# Tuning a nanobody against a DUF3221 domain-containing protein

The starting design is a 121-residue nanobody that lays its CDR3 alongside a strand of its target, a DUF3221 domain-containing protein.

Target: MGDITLTKKLFYVLIASALLMISGCSNEGETTTVTIDSIDAEEVLKLNPDADIFQYDGVIYKTNIDWVEELSLTKDVQIGDIVTRNDANTDFNDEMSNKLPVGAKIFSAKEREDILLVEVNEETLKYLAIVEG

Starting nanobody: QVQLQESGGGLVQAGGSLRLSCAASGRTDLIRSTGWFRQAPGTEREFVAAINWYDDSTYYADSVKGRFTISIDKAKNTVYLQMNSLKPEDTAVYYCAALEPVGPITYDLYWGQGTQVTVSS

The predicted pose of the binder on its target:
Amino acid sequence: MGDITLTKKLFYVLIASALLMISGCSNEGETTTVTIDSIDAEEVLKLNPDADIFQYDGVIYKTNIDWVEELSLTKDVQIGDIVTRNDANTDFNDEMSNKLPVGAKIFSAKEREDILLVEVNEETLKYLAIVEG
Amino acid sequence: QVQLQESGGGLVQAGGSLRLSCAASGRTDLIRSTGWFRQAPGTEREFVAAINWYDDSTYYADSVKGRFTISIDKAKNTVYLQMNSLKPEDTAVYYCAALEPVGPITYDLYWGQGTQVTVSS
């Protein structure tokens, strides 16, 4: 996601939730929890037509990301499975993939909240939540 | 928790240069992005620059493009802001901020204490 305009928007939106924290002036290490907008299947596939994706709980997840592939990740809980495969268009619903076969099992990862692990036969694939910025 | 410490601020003549550092400590293994923001008295805090720790993508506000460069030394968990061709309008407190995922689309945002940059005419 190399769109400079979208990244600026992302950081500006985050400023509104964080600006309340500077009034104290002594808030070193202060934390705020923020939400970043997800990117839908249409935008992901426009940017990368060959992307391998699925949707879960309204969020698009993508595999074959180099730094993600280097992580050591442990399956936690099965949270679902792929129920629909759609390689024809960009109209996605939850538990729908464009390349993963129907029946692939979806797991949470113990180490990270933004990665899901998908079991296909004997392989485990790593999928990252795709957000703006 | 992630702790951020800025350094490198100071007084500099217009046209001069400064390099700011943002050193991250604590739970740094999950940081997705680090950005620089600045705030002058009587103004809103504004975005300056950001870098994604995983793919090294960089982003700049229009007002600093061509003059400022953000970079990262991942071995030191430190992000730098090289500020060249400084103008009096760049005078502000500069803050670094980091994003760490706590959900698929939810992040904790950590702030440093800020470092003063003053650019004199």
């Amino acid at each position: 996601m190399g769109d400079i305009t979208l990244t600026k928007k992302l950081f500006y939106v985050l400023i509104a939730s964080a600006l309340l924290m500077i009034s104290g002036c002594s808030n070193e290490g202060e934390t705020t929890t923020v939400t970043i907008d997800s990117i839908d299947a249409e935008e992901v596939l426009k940017l990368n037509p060959d992307a391998d994706i699925f949707q879960y709980d309204g969020v698009i997840y993508k595999t074959n990301i180099d730094w993600v592939e280097e992580l050591s990740l442990t399956k936690d809980v099965q949270i679902g499975d792929i129920v629909t495969r759609n390689d024809a268009n960009t109209d996605f619903n939850d538990e729908m993939s464009n390349k993963l076969p129907v029946g692939a099992k979806i797991f949470s990862a113990k180490e990270r909240e933004d990665i899901l692990l998908v079991e296909v036969n004997e392989e485990t694939l790593k999928y990252l939540a795709i957000v703006e910025g | 928790q992630v702790q951020l410490q800025e350094s490198g601020g100071g007084l500099v003549q217009a046209g001069g240069s400064l390099r700011l550092s943002c050193a991250a400590s604590g739970r740094t293994d999950l940081i997705r992005s680090t950005g620089w923001f600045r705030q002058a008295p009587g103004t809103e805090r504004e975005f300056v620059a950001a870098i994604n720790w995983y793919d090294d993508s960089t982003y700049y506000a229009d007002s600093v493009k061509g003059r400022f460069t953000i970079s990262i030394d991942k071995a030191k968990n430190t992000v730098y802001l090289q500020m060249n061709s400084l103008k009096p309008e760049d005078t502000a407190v500069y803050y670094c901020a980091a994003l760490e995922p706590v959900g698929p689309i939810t992040y904790d945002l950590y702030w440093g204490q800020g470092t003063q940059v003053t650019v004199s005419s």

All structures and binding effects here are inferred by computation, not observed. Numbering is sequential along each chain, not an antibody scheme.

Binder I105, Y107 and L109 pair backbone to backbone with target I36, V34 and T32. The framework rests against a target helix bearing F11, A18 and I22, while CDR1 and CDR2 reach target R112 and W67. Each variant mutates the baseline, meaning the best nanobody so far.

## CDR3 and its CDR1 neighbors

The first variant combines R32Y and Y107F. R32 hydrogen-bonds to the backbone of target G133, and Y107 leans on target I36 while pairing with V34. This variant should bind less tightly than the baseline, by prediction. It has no reliable pose, so contacts cannot tell us why.

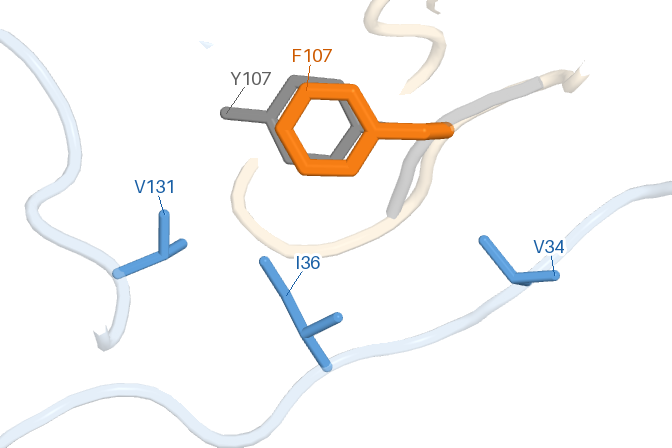
Y107F beside target V34, I36 and V131, with the old side chain gray, the new one orange and target residues blue. In every panel, a dashed line is a polar contact in that particular model; only those that persist from model to model count as bonds in the text.

Next come P104R, T106N, D108S and L109T. P104 and T106 only graze the target, whereas D108 contacts target T31 and hydrogen-bonds to T33, and L109 pairs with target T32. The variant is predicted to bind far less avidly than the baseline. Its placement is uncertain; changing so much of CDR3 may disturb the strand pairing.

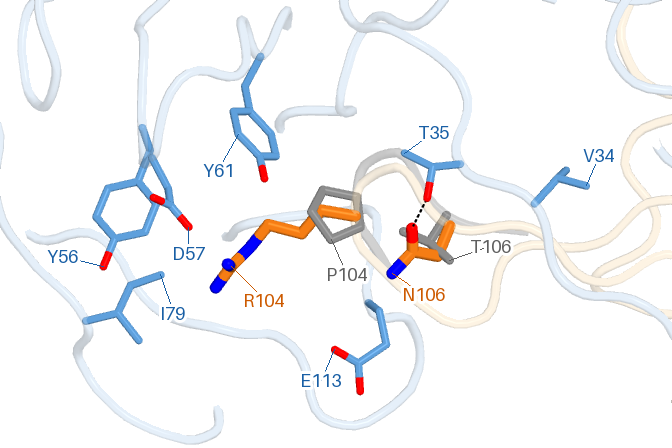
P104R and T106N with target V34, T35, D57, Y61 and E113.

R32S and L109Y alter the residues that bond to target G133 and T32, respectively. The computed verdict is sharply reduced binding. No dependable pose emerges. Serine lacks arginine's reach and tyrosine may crowd the paired strand, but both explanations are guesses.

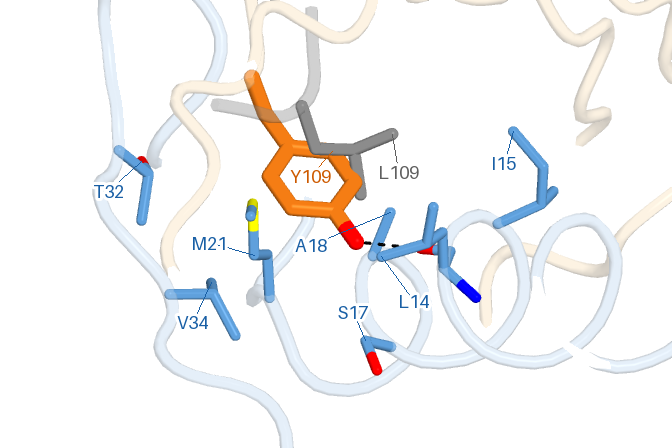
L109Y among target L14, S17, A18, M21 and T32.

R32Y returns with P104R, replacing the arginine at target G133 and a proline that skims target Y61, E113 and D114. Given these mutations, the binder is expected to bind worse than the baseline. There is no trustworthy structure to help apportion blame.

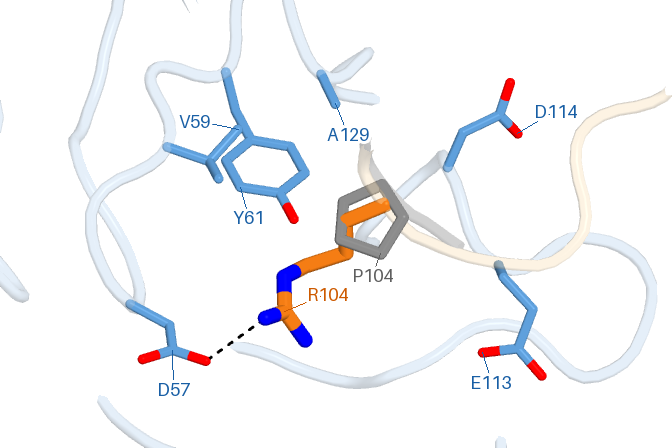
P104R near target D57, Y61, E113 and D114.

Now P101L accompanies Y107F. P101 sits against target D114, and Y107 against target I36. Per the model, binding moves upward, and both mutations enter the baseline.

L101 reaches target R112 as well as D114, while F107 keeps the tyrosine's packing and backbone bond. Leucine plausibly helps by covering the hydrocarbon portion of the arginine side chain, and the tyrosine hydroxyl looks dispensable. Neither mutation is tested alone, though.

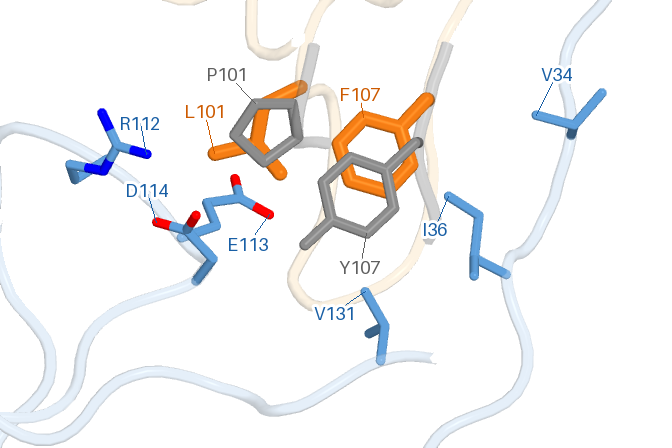
P101L and Y107F with target V34, I36, R112 and D114.

The next set is L30V, L99I, D108T and Y110K. L30 touches target R112, L99 brushes target V34 and I36, D108 bonds to target T33, and Y110 rests on target T31. In the model, this variant should bind much less tightly than the baseline. It cannot be placed reliably. Three of the new side chains branch next to the backbone, which might distort the loops.

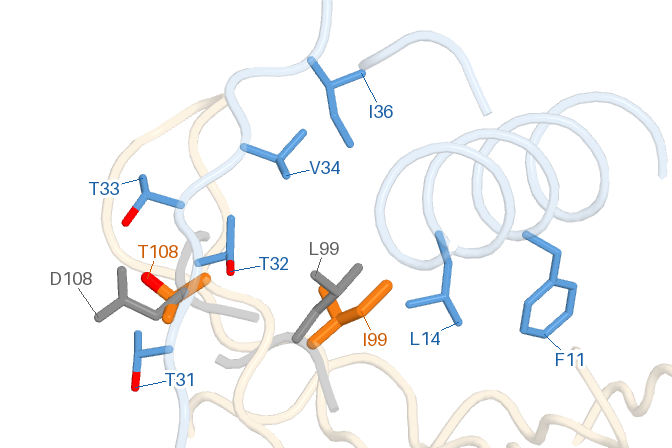
D108T and L99I near target L14, T31, T33 and V34.

## The face against the target helix

S33P, A50G, N52H and S57T arrive together. A50 lies against target F11, S33 only grazes it, and N52 and S57 have no stable partners. This variant is predicted to bind more avidly than the baseline, and all four mutations carry forward.

The pose shifts. P33 meets target L10 and F11, H52 spans target T7 and W67, and T57 also reaches T7, while G50 hardly touches F11. Binder D29 gains a backbone hydrogen bond to target R112. R32 trades target G133 for W67, coming close to the like-charged target R112. Broader coverage of the helix probably outweighs that repulsion, with glycine perhaps making room for the shift.

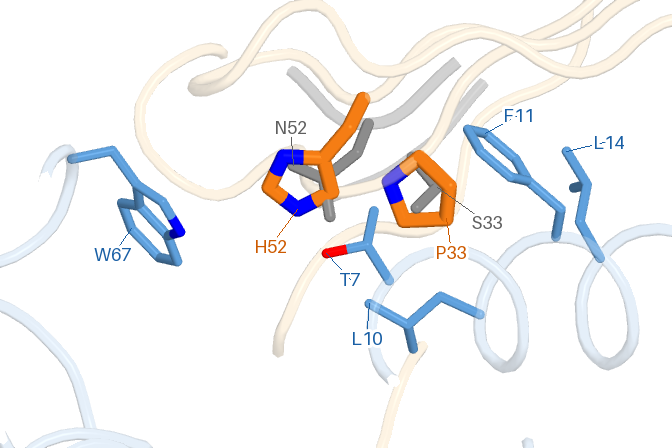
S33P and N52H against target T7, L10, F11 and W67.

T34S and D56R change a residue lightly touching target F11 and L14 and another with no persistent contact. The predicted verdict is improved binding, so both join the baseline.

S34 remains marginal and R56 finds no steady partner, so their own contacts do not explain the gain. Elsewhere, binder L30 settles against target R112 and Y54 against target L71, suggesting an indirect adjustment of the loops.

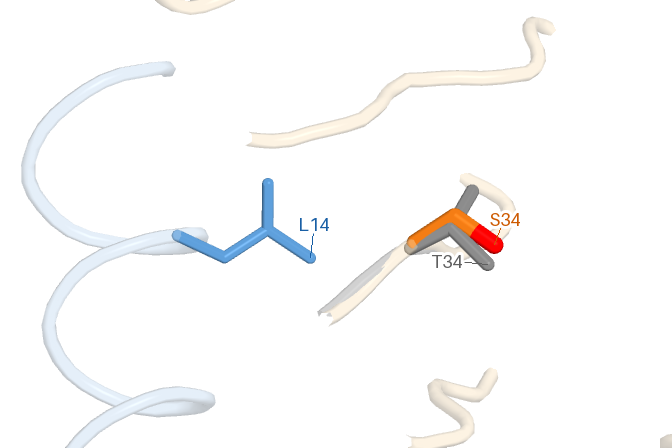
T34S beside target L14.

R32Y is now paired with E100V. In this baseline, R32 rests on target W67 and forms a salt bridge with target D114, still near R112; E100 has no stable contact. With these mutations, the binder is expected to bind worse.

Y32 touches target L10 and hydrogen-bonds to D114, while V100 remains unengaged. Binder H52 loses target T7 and W67, and Y54 loses target L71. A neutral hydrogen bond may be a poor exchange for the salt bridge, especially with CDR2 loosened.

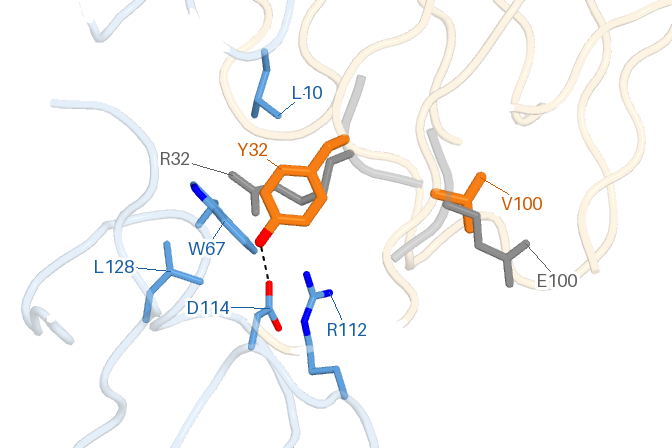
R32Y and E100V with target L10, W67, R112 and D114.

Consider D29E, S34N, H52N and L99Q. D29 bonds to target R112, S34 skims the helix, H52 spans target T7 and W67, and L99 now lies on target V13 and L14. Modelled binding moves steeply downward from the baseline. No convincing pose results, but polar amides seem poorly suited to this largely hydrophobic surface.

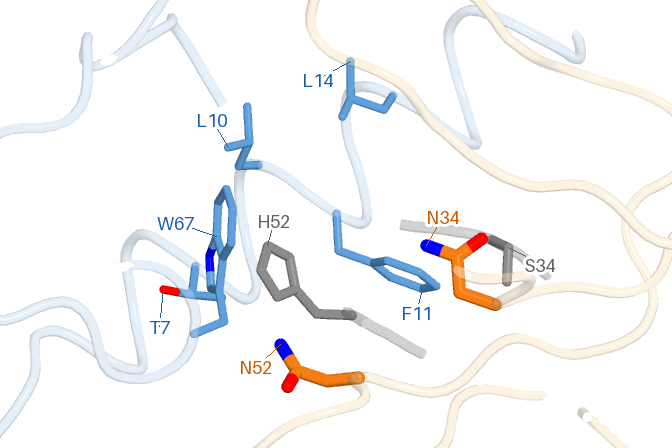
H52N and S34N near target T7, F11, L14 and W67.

## Around target W67 and the charged loop

Another variant combines R32Y, H52N, P104R and I105T. R32 and H52 share target W67, P104 touches target E113, and I105 nestles against target T35, V59 and V131. By prediction, it should bind far less tightly than the baseline.

R104 gains a salt bridge to target D57 and contact with Y61. However, Y32 gives up target D114 and W67 for L10, N52 only brushes the helix, and T105 loses target T35 while keeping its other partners. One new salt bridge apparently cannot pay for losses spread over all three loops.

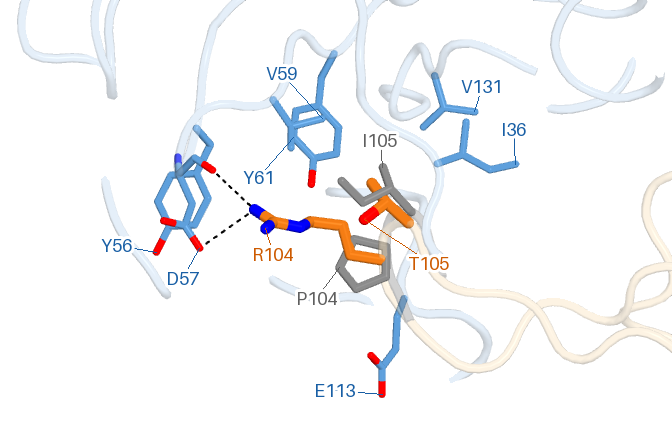
I105T and P104R with target I36, D57, V59, Y61 and V131.

R32L and L101Q replace two neighbors of target D114: R32 forms the salt bridge, and L101 lies across target R112 and D114. This variant is expected to bind much less avidly than the baseline.

L32 contacts target L10 instead, and Q101 retains only target D114. Binder P104 and T106 also lose contacts, although F107 gains target V131. A weaker hold on the charged loop is the likely cost.

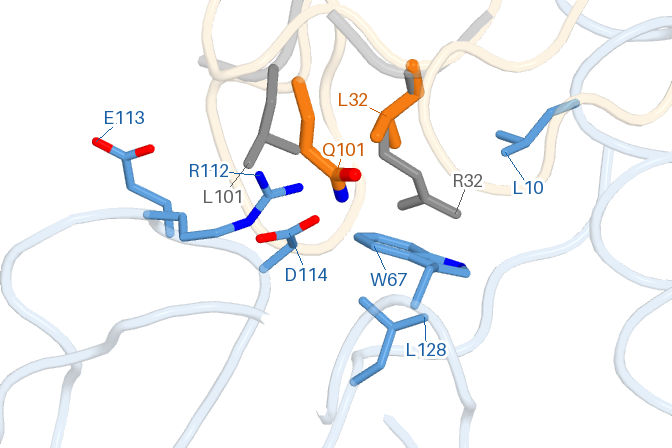
R32L and L101Q near target L10, W67, R112 and D114.

R32Y with T57S changes the salt-bridging arginine and removes a methyl group from the threonine on target T7. The computed verdict is greatly reduced binding.

Y32 looks well connected, touching target L10 and W67 and hydrogen-bonding to target R112 and D114. Yet S57 only grazes the helix, binder D29 loses its bond, and Y54 leaves target L71. The tyrosine's contacts seemingly cannot offset the missing charge and these other losses.

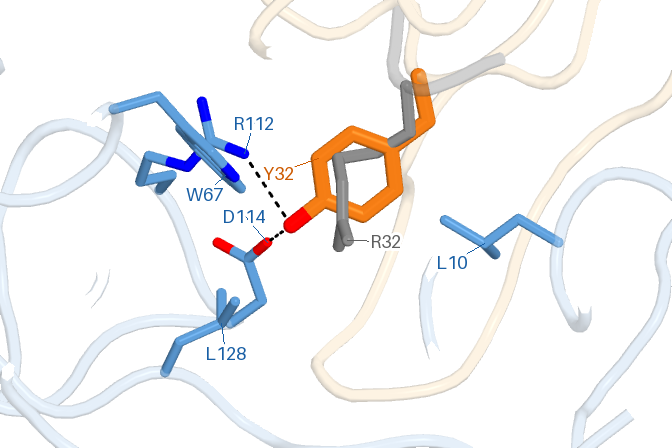
R32Y among target L10, W67, R112 and D114.

R32Y with T57Y alters the same contacts, this time putting a large ring where threonine meets target T7. Given this pair, the binder is predicted to bind far worse than the baseline.

Y57 spreads over target I4, T7 and F11, and Y32 touches target L10 and W67 without bonding to D114. Binder H52 swaps target W67 for F11, while Y54 and D55 lose contacts. Both smaller and larger residues at 57 fare badly alongside R32Y, which casts suspicion on the shared mutation without isolating it.

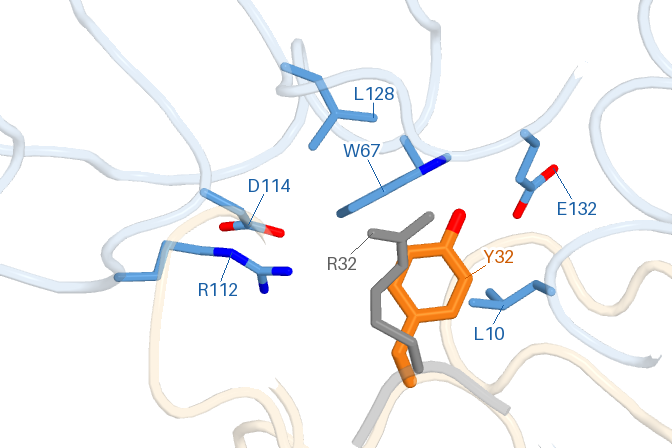
R32Y with target L10, W67, D114 and E132.

L30H and L101I replace the two leucines resting on target R112. Per the model, binding falls well below the baseline.

H30 turns to target E111, and I101 keeps only target D114. Binder D29 loses its bond to target R112, and R32 leaves target W67. New packing from binder F47, Y54 and Y59 does not compensate, suggesting that leucine's shape matters beside this loop.

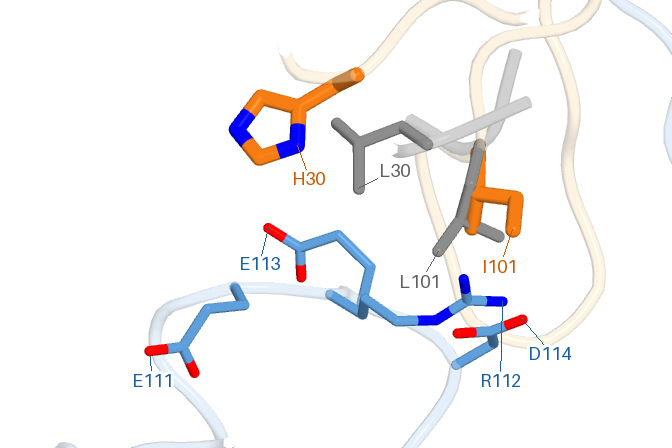
L30H and L101I along target E111, R112, E113 and D114.

R32Y also comes with three reversions, P33S, G50A and H52N. R32 holds target D114, P33 sits on target F11, G50 skims it, and H52 contacts target T7 and W67. In the model, this variant should bind far less tightly than the baseline.

Y32 scarcely reaches target D114, and the three restored residues make no lasting contact. Binder D29, Y54 and D55 lose contacts too, so the close fit of CDR1 and CDR2 appears to unravel.

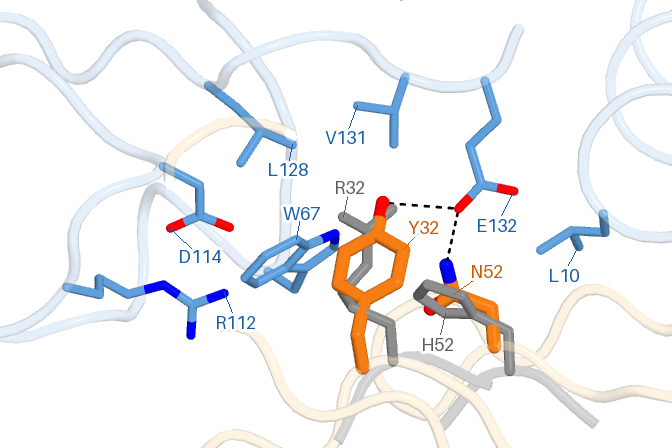
R32Y and H52N near target L10, W67, R112 and D114.

## What this target wants

The best design is the baseline established by T34S and D56R, which also carries S33P, A50G, N52H, S57T, P101L and Y107F. It is predicted to bind far better than the start, with a confidently modelled interface.

Final nanobody: QVQLQESGGGLVQAGGSLRLSCAASGRTDLIRPSGWFRQAPGTEREFVAGIHWYDRTTYYADSVKGRFTISIDKAKNTVYLQMNSLKPEDTAVYYCAALELVGPITFDLYWGQGTQVTVSS

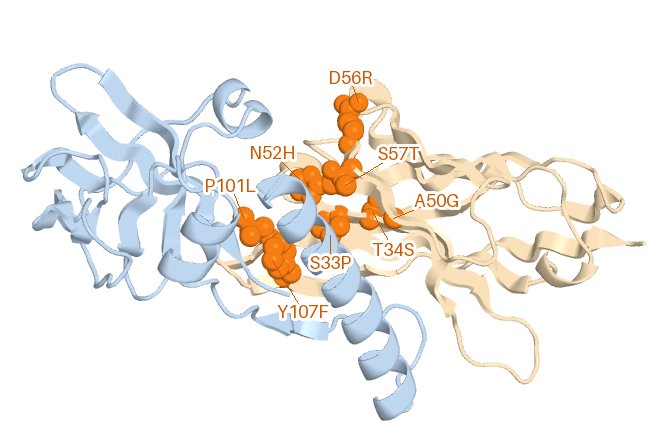
The final complex, with the target pale blue, the binder pale orange and side chains that differ from the start as orange spheres.

The predictions favor a CDR3 that keeps its backbone pairing through binder positions 105, 107 and 109, with hydrophobic side chains there and D108 bonding to target T33. Along the target helix, they favor compact P33, nonpolar L99, and H52 and T57 at target T7, supported by the binder's aromatic F37, F47, Y59 and W111.

At the charged loop, they favor leucines at binder 30 and 101 against target R112, Y54 linking that arginine to target W67 and L71, and arginine at 32 for target D114. Every variant replacing R32 is predicted to lose ground, although none changes it alone.

The predictions argue against rewriting the paired CDR3 segment, putting polar residues on hydrophobic patches, or accepting a new contact at the expense of established ones. Since all mutations come in groups, these preferences are firmer for combinations than for any single residue.